# Editing a minibinder against a bacterial nitroreductase

Target, a bacterial nitroreductase: MAEGNYVKADLTLLGKDHIHAYQDTDGEVGYLWNGVPTLLLTTVGRRTGARRTTALIFARDGDDYLVVASTGGSPRDPDWYLNLSANPAVEIQVRAQHLQVVARTASDDEKPRLWKIVTDVWPNYDLYQSRTTRRIPVVVLSPA

Starting binder: QLFDEFFESPKGEEAKKEIQKLMKKYREELVKKGYTPDQINKIMAYFDFEMLKIFKKYGLIDY

Here is the predicted structure of the unmutated complex.
Amino acid sequence: MAEGNYVKADLTLLGKDHIHAYQDTDGEVGYLWNGVPTLLLTTVGRRTGARRTTALIFARDGDDYLVVASTGGSPRDPDWYLNLSANPAVEIQVRAQHLQVVARTASDDEKPRLWKIVTDVWPNYDLYQSRTTRRIPVVVLSPA
Amino acid sequence: QLFDEFFESPKGEEAKKEIQKLMKKYREELVKKGYTPDQINKIMAYFDFEMLKIFKKYGLIDY
Repeated sequence: MAEGNYVKADLTLLGKDHIHAYQDTDGEVGYLWNGVPTLLLTTVGRRTGARRTTALIFARDGDDYLVVASTGGSPRDPDWYLNLSANPAVEIQVRAQHLQVVARTASDDEKPRLWKIVTDVWPNYDLYQSRTTRRIPVVVLSPA
Repeated sequence: QLFDEFFESPKGEEAKKEIQKLMKKYREELVKKGYTPDQINKIMAYFDFEMLKIFKKYGLIDY
């Protein structure tokens, strides 16, 4: 019974409501967003030093986690990307698991392979890239 | 794309309410048409472009 109702749980959670539900339930609510897996990324604000948490679609490449700094095709990098570029020692939550990871931006040589992996999870990244001249970064998060 | 950073302002909170209402409406219509949860998720994958239109309406983005 819970599994059937669970599939039909409110999938309109957004922003802080999504993040809080994810944290409170160890991802039972929020891990799948429109059927795709998400993680919570916590970075240190590059200007303030404050911890900031955001939810991101992710993909796997072996032991690594991949996230994409697309912001729907924005010409500007998102704050979380700027934060982890300044301080790459960050934390992720994937369901109930909390990990310390080191972030890096995918090199030009590896990006085509990693882009295929992330678009297999979320094909819309190709559309986002078509909307901007900014080369959308792929971020590799490796367990520490 | 979850766009969490856009929901942190008063305009962002207003946009969030409109977005949530529209998401619920679309999902309810698809359920009434007999789509399965997987089919609904695939269709709703393109809802991110509706979100971008609403963000633009509220002045949260210019692209």

All structures and outcomes here are computed predictions, and none has been checked by experiment.

## Variant 1

Binder Leu2 nestles among target Trp33, Thr38, Ala55 and Ile57, while binder Ala45 meets target Trp122 and Asn124. Is predicted binding gained or reduced with p.Leu2Tyr + p.Ala45Val?

Result: Greatly reduced. Val45 keeps alanine's contacts, but Tyr2 moves to target Thr71, Gly72 and Tyr128. The ring may not fit leucine's pocket, though neither edit is tested alone.

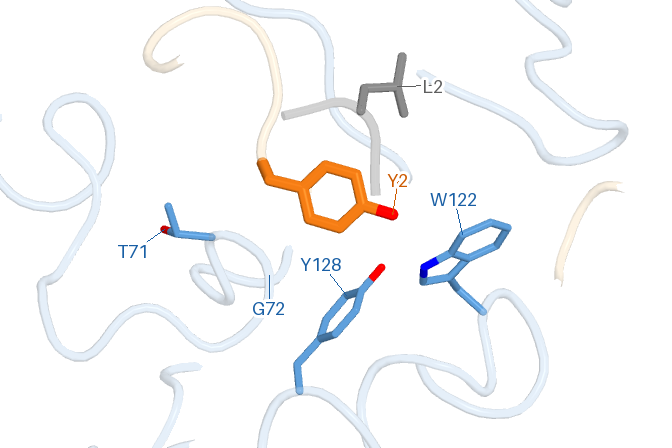
The p.Leu2Tyr site near target Thr71, Gly72 and Tyr128, with the old binder overlaid on the new pose (old side chain gray, new orange, target blue). The close-ups each come from a single predicted structure, whose polar contacts are dashed; only those that persist from model to model count as bonds in the text.

## Variant 2

Binder Tyr63 lies along target Gly73, Ser74 and Pro75 and hydrogen-bonds to the target's Thr71 backbone. Should p.Tyr63Asn be considered a downgrade from the incumbent, the best design so far?

Result: Yes, a large predicted downgrade. The binder has no reliable placement. A small amide probably cannot replace a broad ring against this loop.

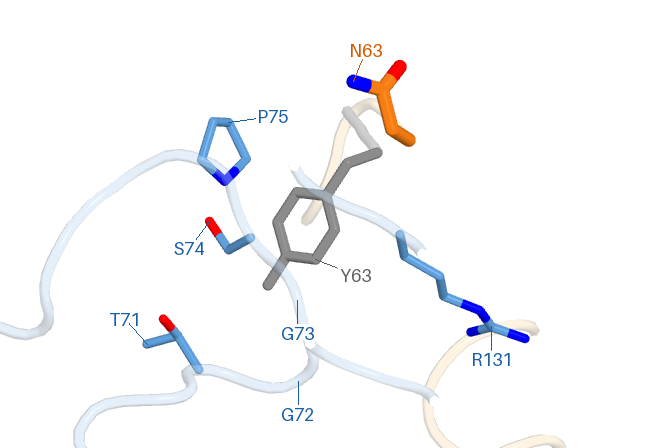
The p.Tyr63Asn edit beside target Thr71 through Pro75.

## Variant 3

Binder Arg27 touches target Leu11 and hydrogen-bonds to target Asn34; binder Pro37 makes no lasting contact. How would p.Arg27Asn + p.Pro37Leu change the interaction?

Result: It is predicted to weaken sharply, leaving the binder's position uncertain. Asparagine may lack arginine's reach, or losing proline may disturb the start of the binder's third helix.

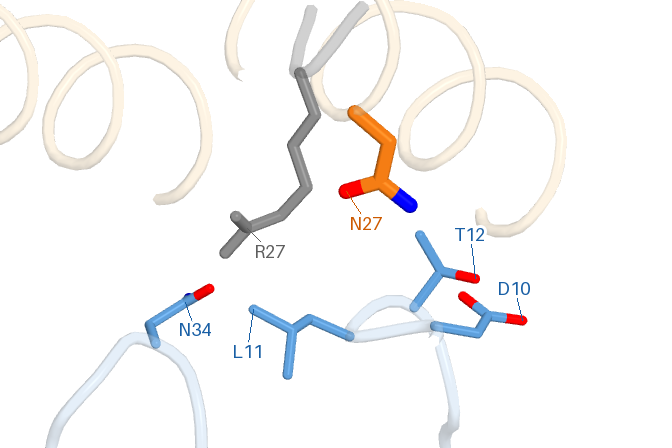
The p.Arg27Asn edit, overlaid on the earlier pose, near target Leu11 and Asn34.

## Variant 4

Binder Lys24 only grazes target Thr12, and binder Tyr63 holds the target loop from Thr71 to Pro75. Up, down or flat: how does p.Lys24Ile + p.Tyr63Phe affect predicted binding?

Result: Up, and this becomes the incumbent. Ile24 settles against target Thr12. Phe63 loses the hydrogen bond but still covers target Gly73, Ser74 and Pro75, suggesting that the ring matters more than the hydroxyl. Either edit could supply the gain.

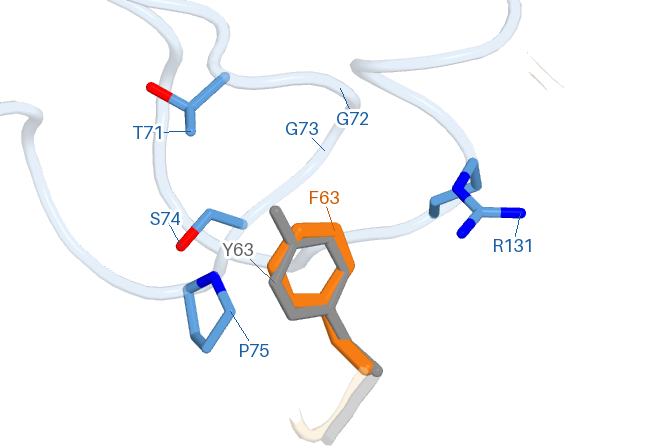
The p.Tyr63Phe edit beside target Thr71 through Pro75.

## Variant 5

Binder Asp48, in the third helix, hydrogen-bonds to target Asn124 and Tyr128. What would you expect from p.Asp48Met?

Result: Expect much weaker binding. No dependable bound arrangement emerges. Methionine is longer and a poor hydrogen-bond acceptor, so it probably cannot satisfy these polar partners.

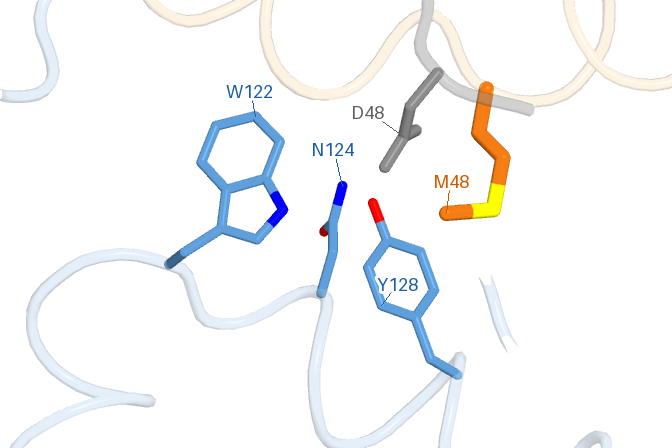
The p.Asp48Met edit, overlaid on the earlier pose, near target Asn124 and Tyr128.

## Variant 6

Binder Phe63 covers target Gly73, Ser74 and Pro75. Would you estimate that p.Phe63Ile improves, impairs or maintains binding?

Result: It likely impairs it severely, and the modelled docking becomes uncertain. With both asparagine and isoleucine faring badly, this loop seems to need a flat aromatic face rather than just a hydrophobic group.

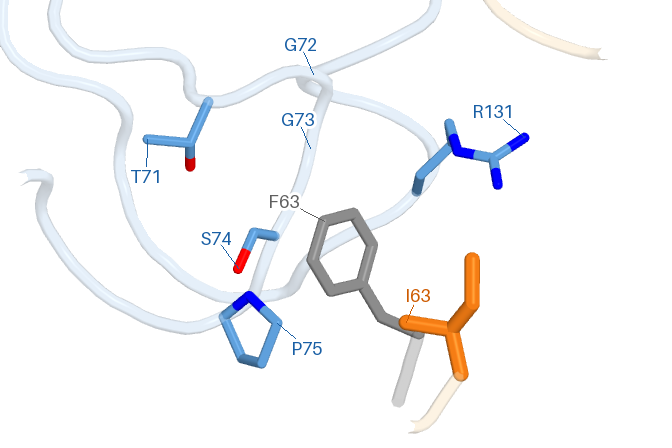
The p.Phe63Ile edit beside target Thr71 through Pro75.

## Variant 7

In the binder's third helix, Ile40 touches target Tyr6 and Leu52 touches target Gly72. Is predicted binding gained or reduced with p.Ile40Ser + p.Leu52Phe?

Result: Reduced. Phe52 keeps target Gly72 and adds Tyr128 and Arg131, while Ser40 loses its hold on the target. The lost hydrophobic contact may outweigh the additions, or the ring may crowd its neighbors.

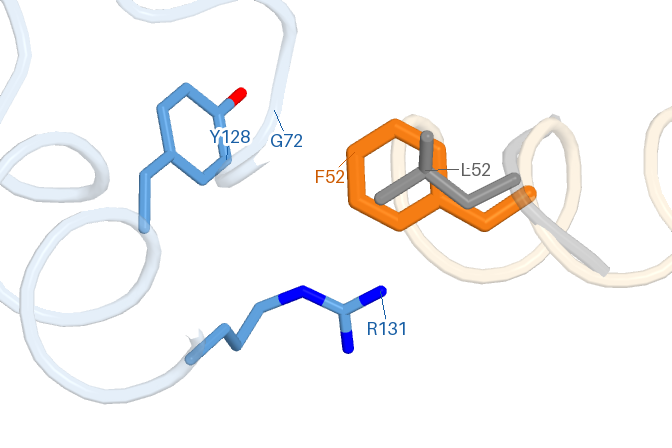
The p.Leu52Phe edit near target Gly72, Tyr128 and Arg131.

## Variant 8

Binder Phe3, in the N-terminal loop, rests on target Thr71 and Gly72. Should p.Phe3Gln be considered a downgrade from the incumbent?

Result: Yes, a large predicted downgrade. Gln3 keeps target Thr71 but trades Gly72 for Pro78, and binder Met23 slips off target Thr12 and Leu14. Glycine leaves the backbone exposed, which a ring probably covers better than a flexible polar chain.

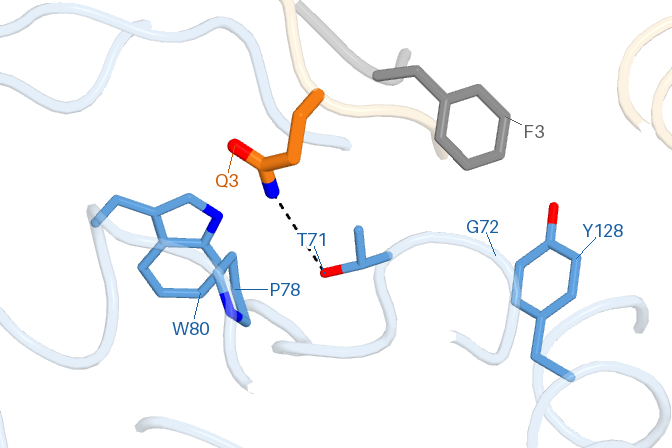
The p.Phe3Gln edit near target Thr71, Gly72 and Pro78.

## Variant 9

Binder Glu28, in the second helix, forms a salt bridge with target Lys8. How would p.Glu28Lys change the interaction?

Result: It is predicted to strengthen, and the edit joins the incumbent. The salt bridge disappears and Lys28 leans on target Val7. Exposed salt bridges often contribute little, but these contacts do not explain the gain.

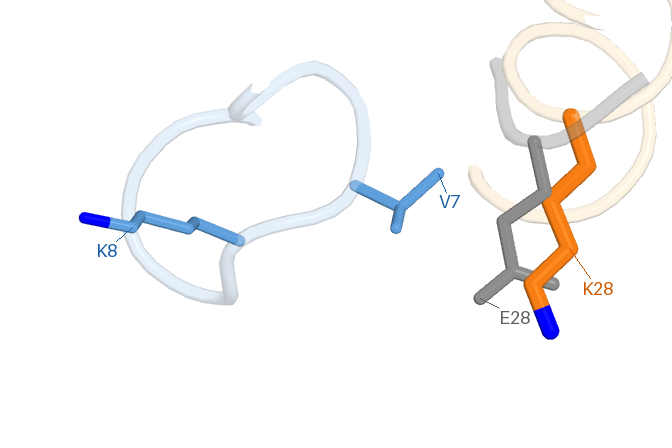
The p.Glu28Lys edit beside target Val7 and Lys8.

## Variant 10

Binder Gln1 hydrogen-bonds to target Ser70 and touches target Thr71 and Tyr128; binder Glu14 has no regular partner on the target. Up, down or flat: how does p.Gln1Glu + p.Glu14Lys affect predicted binding?

Result: Up, and both edits are carried forward. Glu1 keeps target Ser70 and Tyr128 and adds hydrogen bonds to the target's Thr71 and Gly72 backbone, while Lys14 stays clear of the interface. A carboxylate suits backbone NH groups, a plausible explanation, although Lys14 could help indirectly.

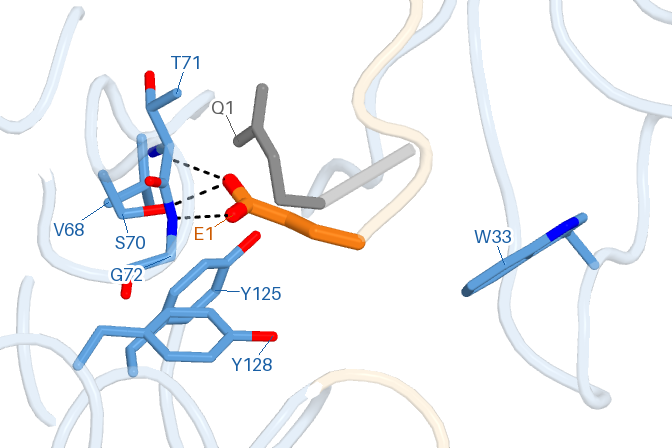
The p.Gln1Glu edit near target Ser70, Thr71, Gly72 and Tyr128.

## Variant 11

Binder Asn41, in the third helix, sits against target Asn34 and Gly35. What would you expect from p.Asn41Tyr?

Result: Expect weaker binding. Tyr41 touches the same residues, but binder Arg27 loses its hydrogen bond to target Asn34, and binder Leu2 leaves target His18. The bulkier side chain may push nearby contacts apart.

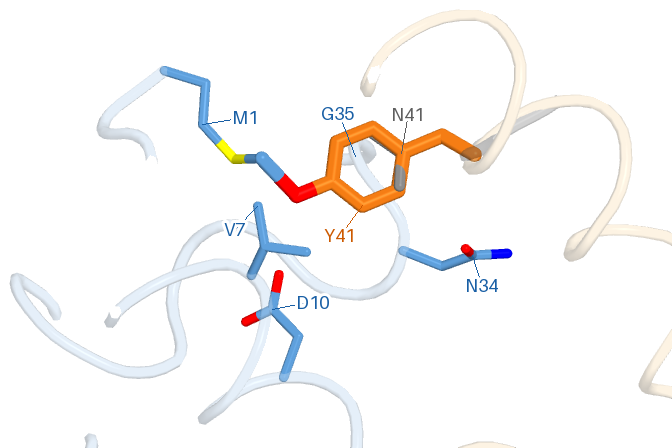
The p.Asn41Tyr edit beside target Asn34 and Gly35.

## Variant 12

Binder Ile19, in the second helix, presses against target Leu14. Would you estimate that p.Ile19Leu improves, impairs or maintains binding?

Result: It likely impairs it. Leu19 only brushes target Leu14, and binder Glu5 loses contact with target Pro78 and Asp79. The two side chains are isomers, so the position of the branch probably sets the fit.

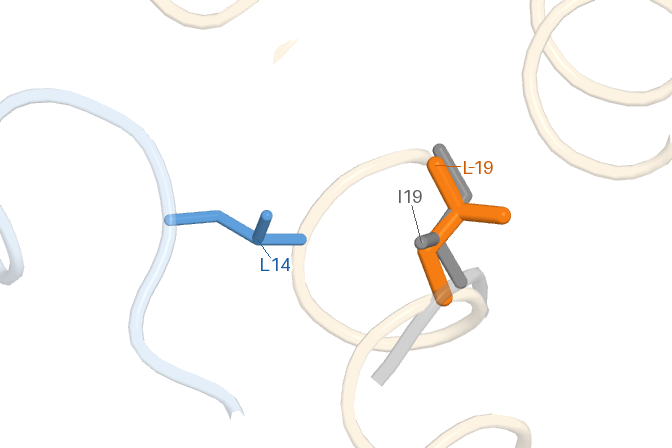
The p.Ile19Leu edit beside target Leu14.

## Variant 13

Binder Ile24 touches target Thr12, and binder Phe49 lies against target Leu127, Tyr128 and Arg131. Is predicted binding gained or reduced with p.Ile24Glu + p.Phe49Asn?

Result: Greatly reduced. Glu24 drifts from the target, and Asn49 offers only a hydrogen bond to target Arg131. That probably cannot repay the nonpolar contact lost at both sites, though their shares are unknown.

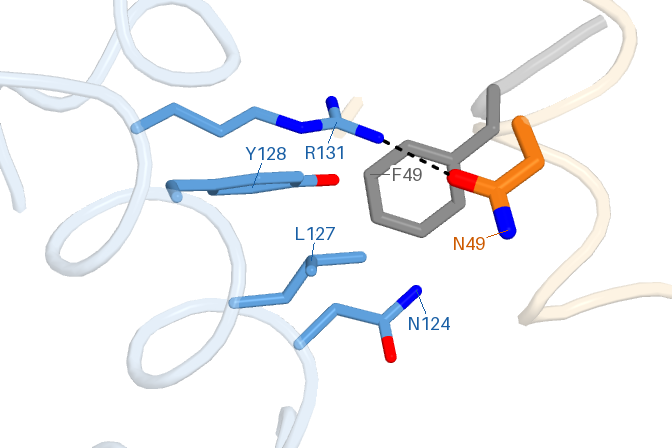
The p.Phe49Asn edit near target Leu127, Tyr128 and Arg131.

## Variant 14

Binder Asp4 hydrogen-bonds to target Thr54 and the backbone of target Ala55; binder Leu52 touches target Gly72. Should p.Asp4Trp + p.Leu52Ser be considered a downgrade from the incumbent?

Result: Yes, a large predicted downgrade. Trp4 reaches target Leu14, Gly15, His18, Ile19 and Trp33, hydrogen-bonding to His18, while Ser52 merely skims target Arg131. Asp4's bonds vanish, as do those from binder Glu1 to target Ser70, Thr71 and Gly72. Tryptophan may displace the binder's N-terminus, but the serine could also contribute.

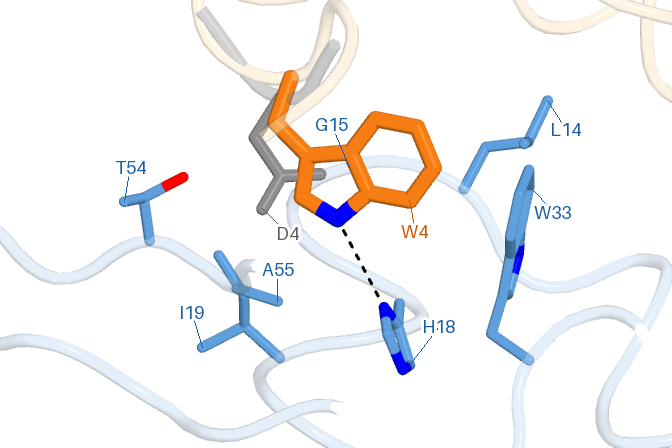
The p.Asp4Trp edit near target His18, Trp33, Thr54 and Ala55.

## Variant 15

Binder Leu2 now sits among target His18, Trp33, Thr38, Ala55 and Leu56, with binder Leu52 still on target Gly72. How would p.Leu2Tyr + p.Leu52Tyr change the interaction?

Result: It is predicted to weaken greatly, with no trustworthy placement of the binder. Both Tyr2 variants fare badly, consistent with a pocket sized for leucine, although each carries a second edit.

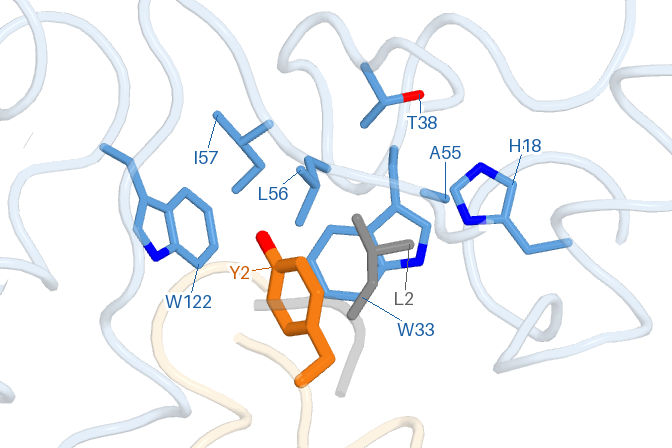
The p.Leu2Tyr edit near target His18, Trp33, Thr38, Ala55 and Leu56.

## Variant 16

Binder Arg27 contacts target Leu11 and hydrogen-bonds to target Asn34, while binder Asn41 meets target Asn34 and Gly35. Up, down or flat: how does p.Arg27Val + p.Asn41Leu affect predicted binding?

Result: Far down, and the bound arrangement is unresolved. Both edits remove polar groups beside target Asn34, which may leave its amide without a partner. Their effects cannot be separated.

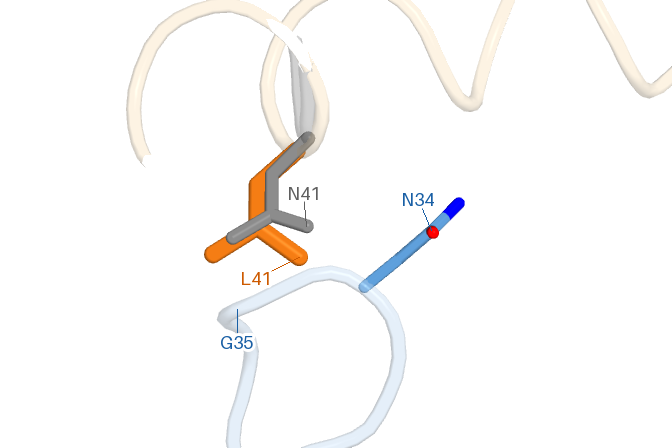
The p.Asn41Leu edit, overlaid on the earlier pose, beside target Asn34 and Gly35.

## What this target wants

The best design carries p.Gln1Glu + p.Glu14Lys + p.Lys24Ile + p.Glu28Lys + p.Tyr63Phe. Its interface is modelled with confidence, and its predicted binding is far better than the starting binder's.

Final binder: ELFDEFFESPKGEKAKKEIQKLMIKYRKELVKKGYTPDQINKIMAYFDFEMLKIFKKYGLIDF

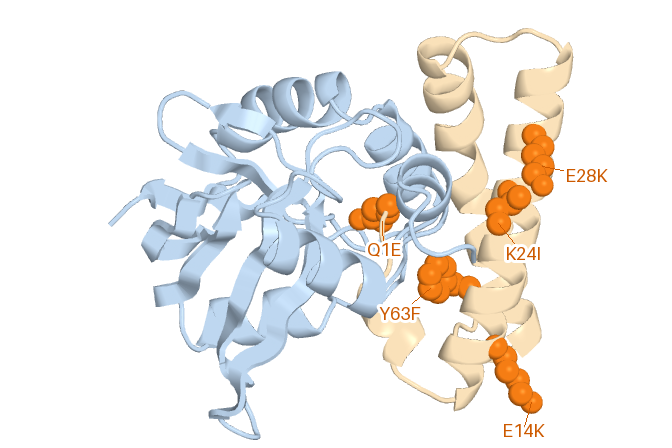
The final complex, with the target pale blue, the binder pale orange and the changed side chains as orange spheres.

The predictions favor aromatic rings at binder positions 3 and 63, against the target loop from Thr71 to Pro75. They also favor Asp48 hydrogen-bonding to target Tyr128, isoleucine at 19 against target Leu14, and a compact Asn41 beside target Asn34. Single edits support each of these, and also lysine at 28, for unclear reasons.

Paired edits give more tentative support to hydrogen-bond acceptors at binder positions 1 and 4: glutamate for target Ser70 through Gly72, and aspartate for target Thr54 and Ala55. They likewise favor leucine at 2 in the target's Trp33 pocket and at 52 on target Gly72, isoleucine at 24 on target Thr12, arginine at 27 reaching target Asn34, and phenylalanine at 49 on the target's Leu127–Arg131 helix.

The predictions argue against stripping away interface rings, replacing the polar anchors with hydrophobic groups, or adding bulk at snug sites, even when the larger side chain touches more of the target.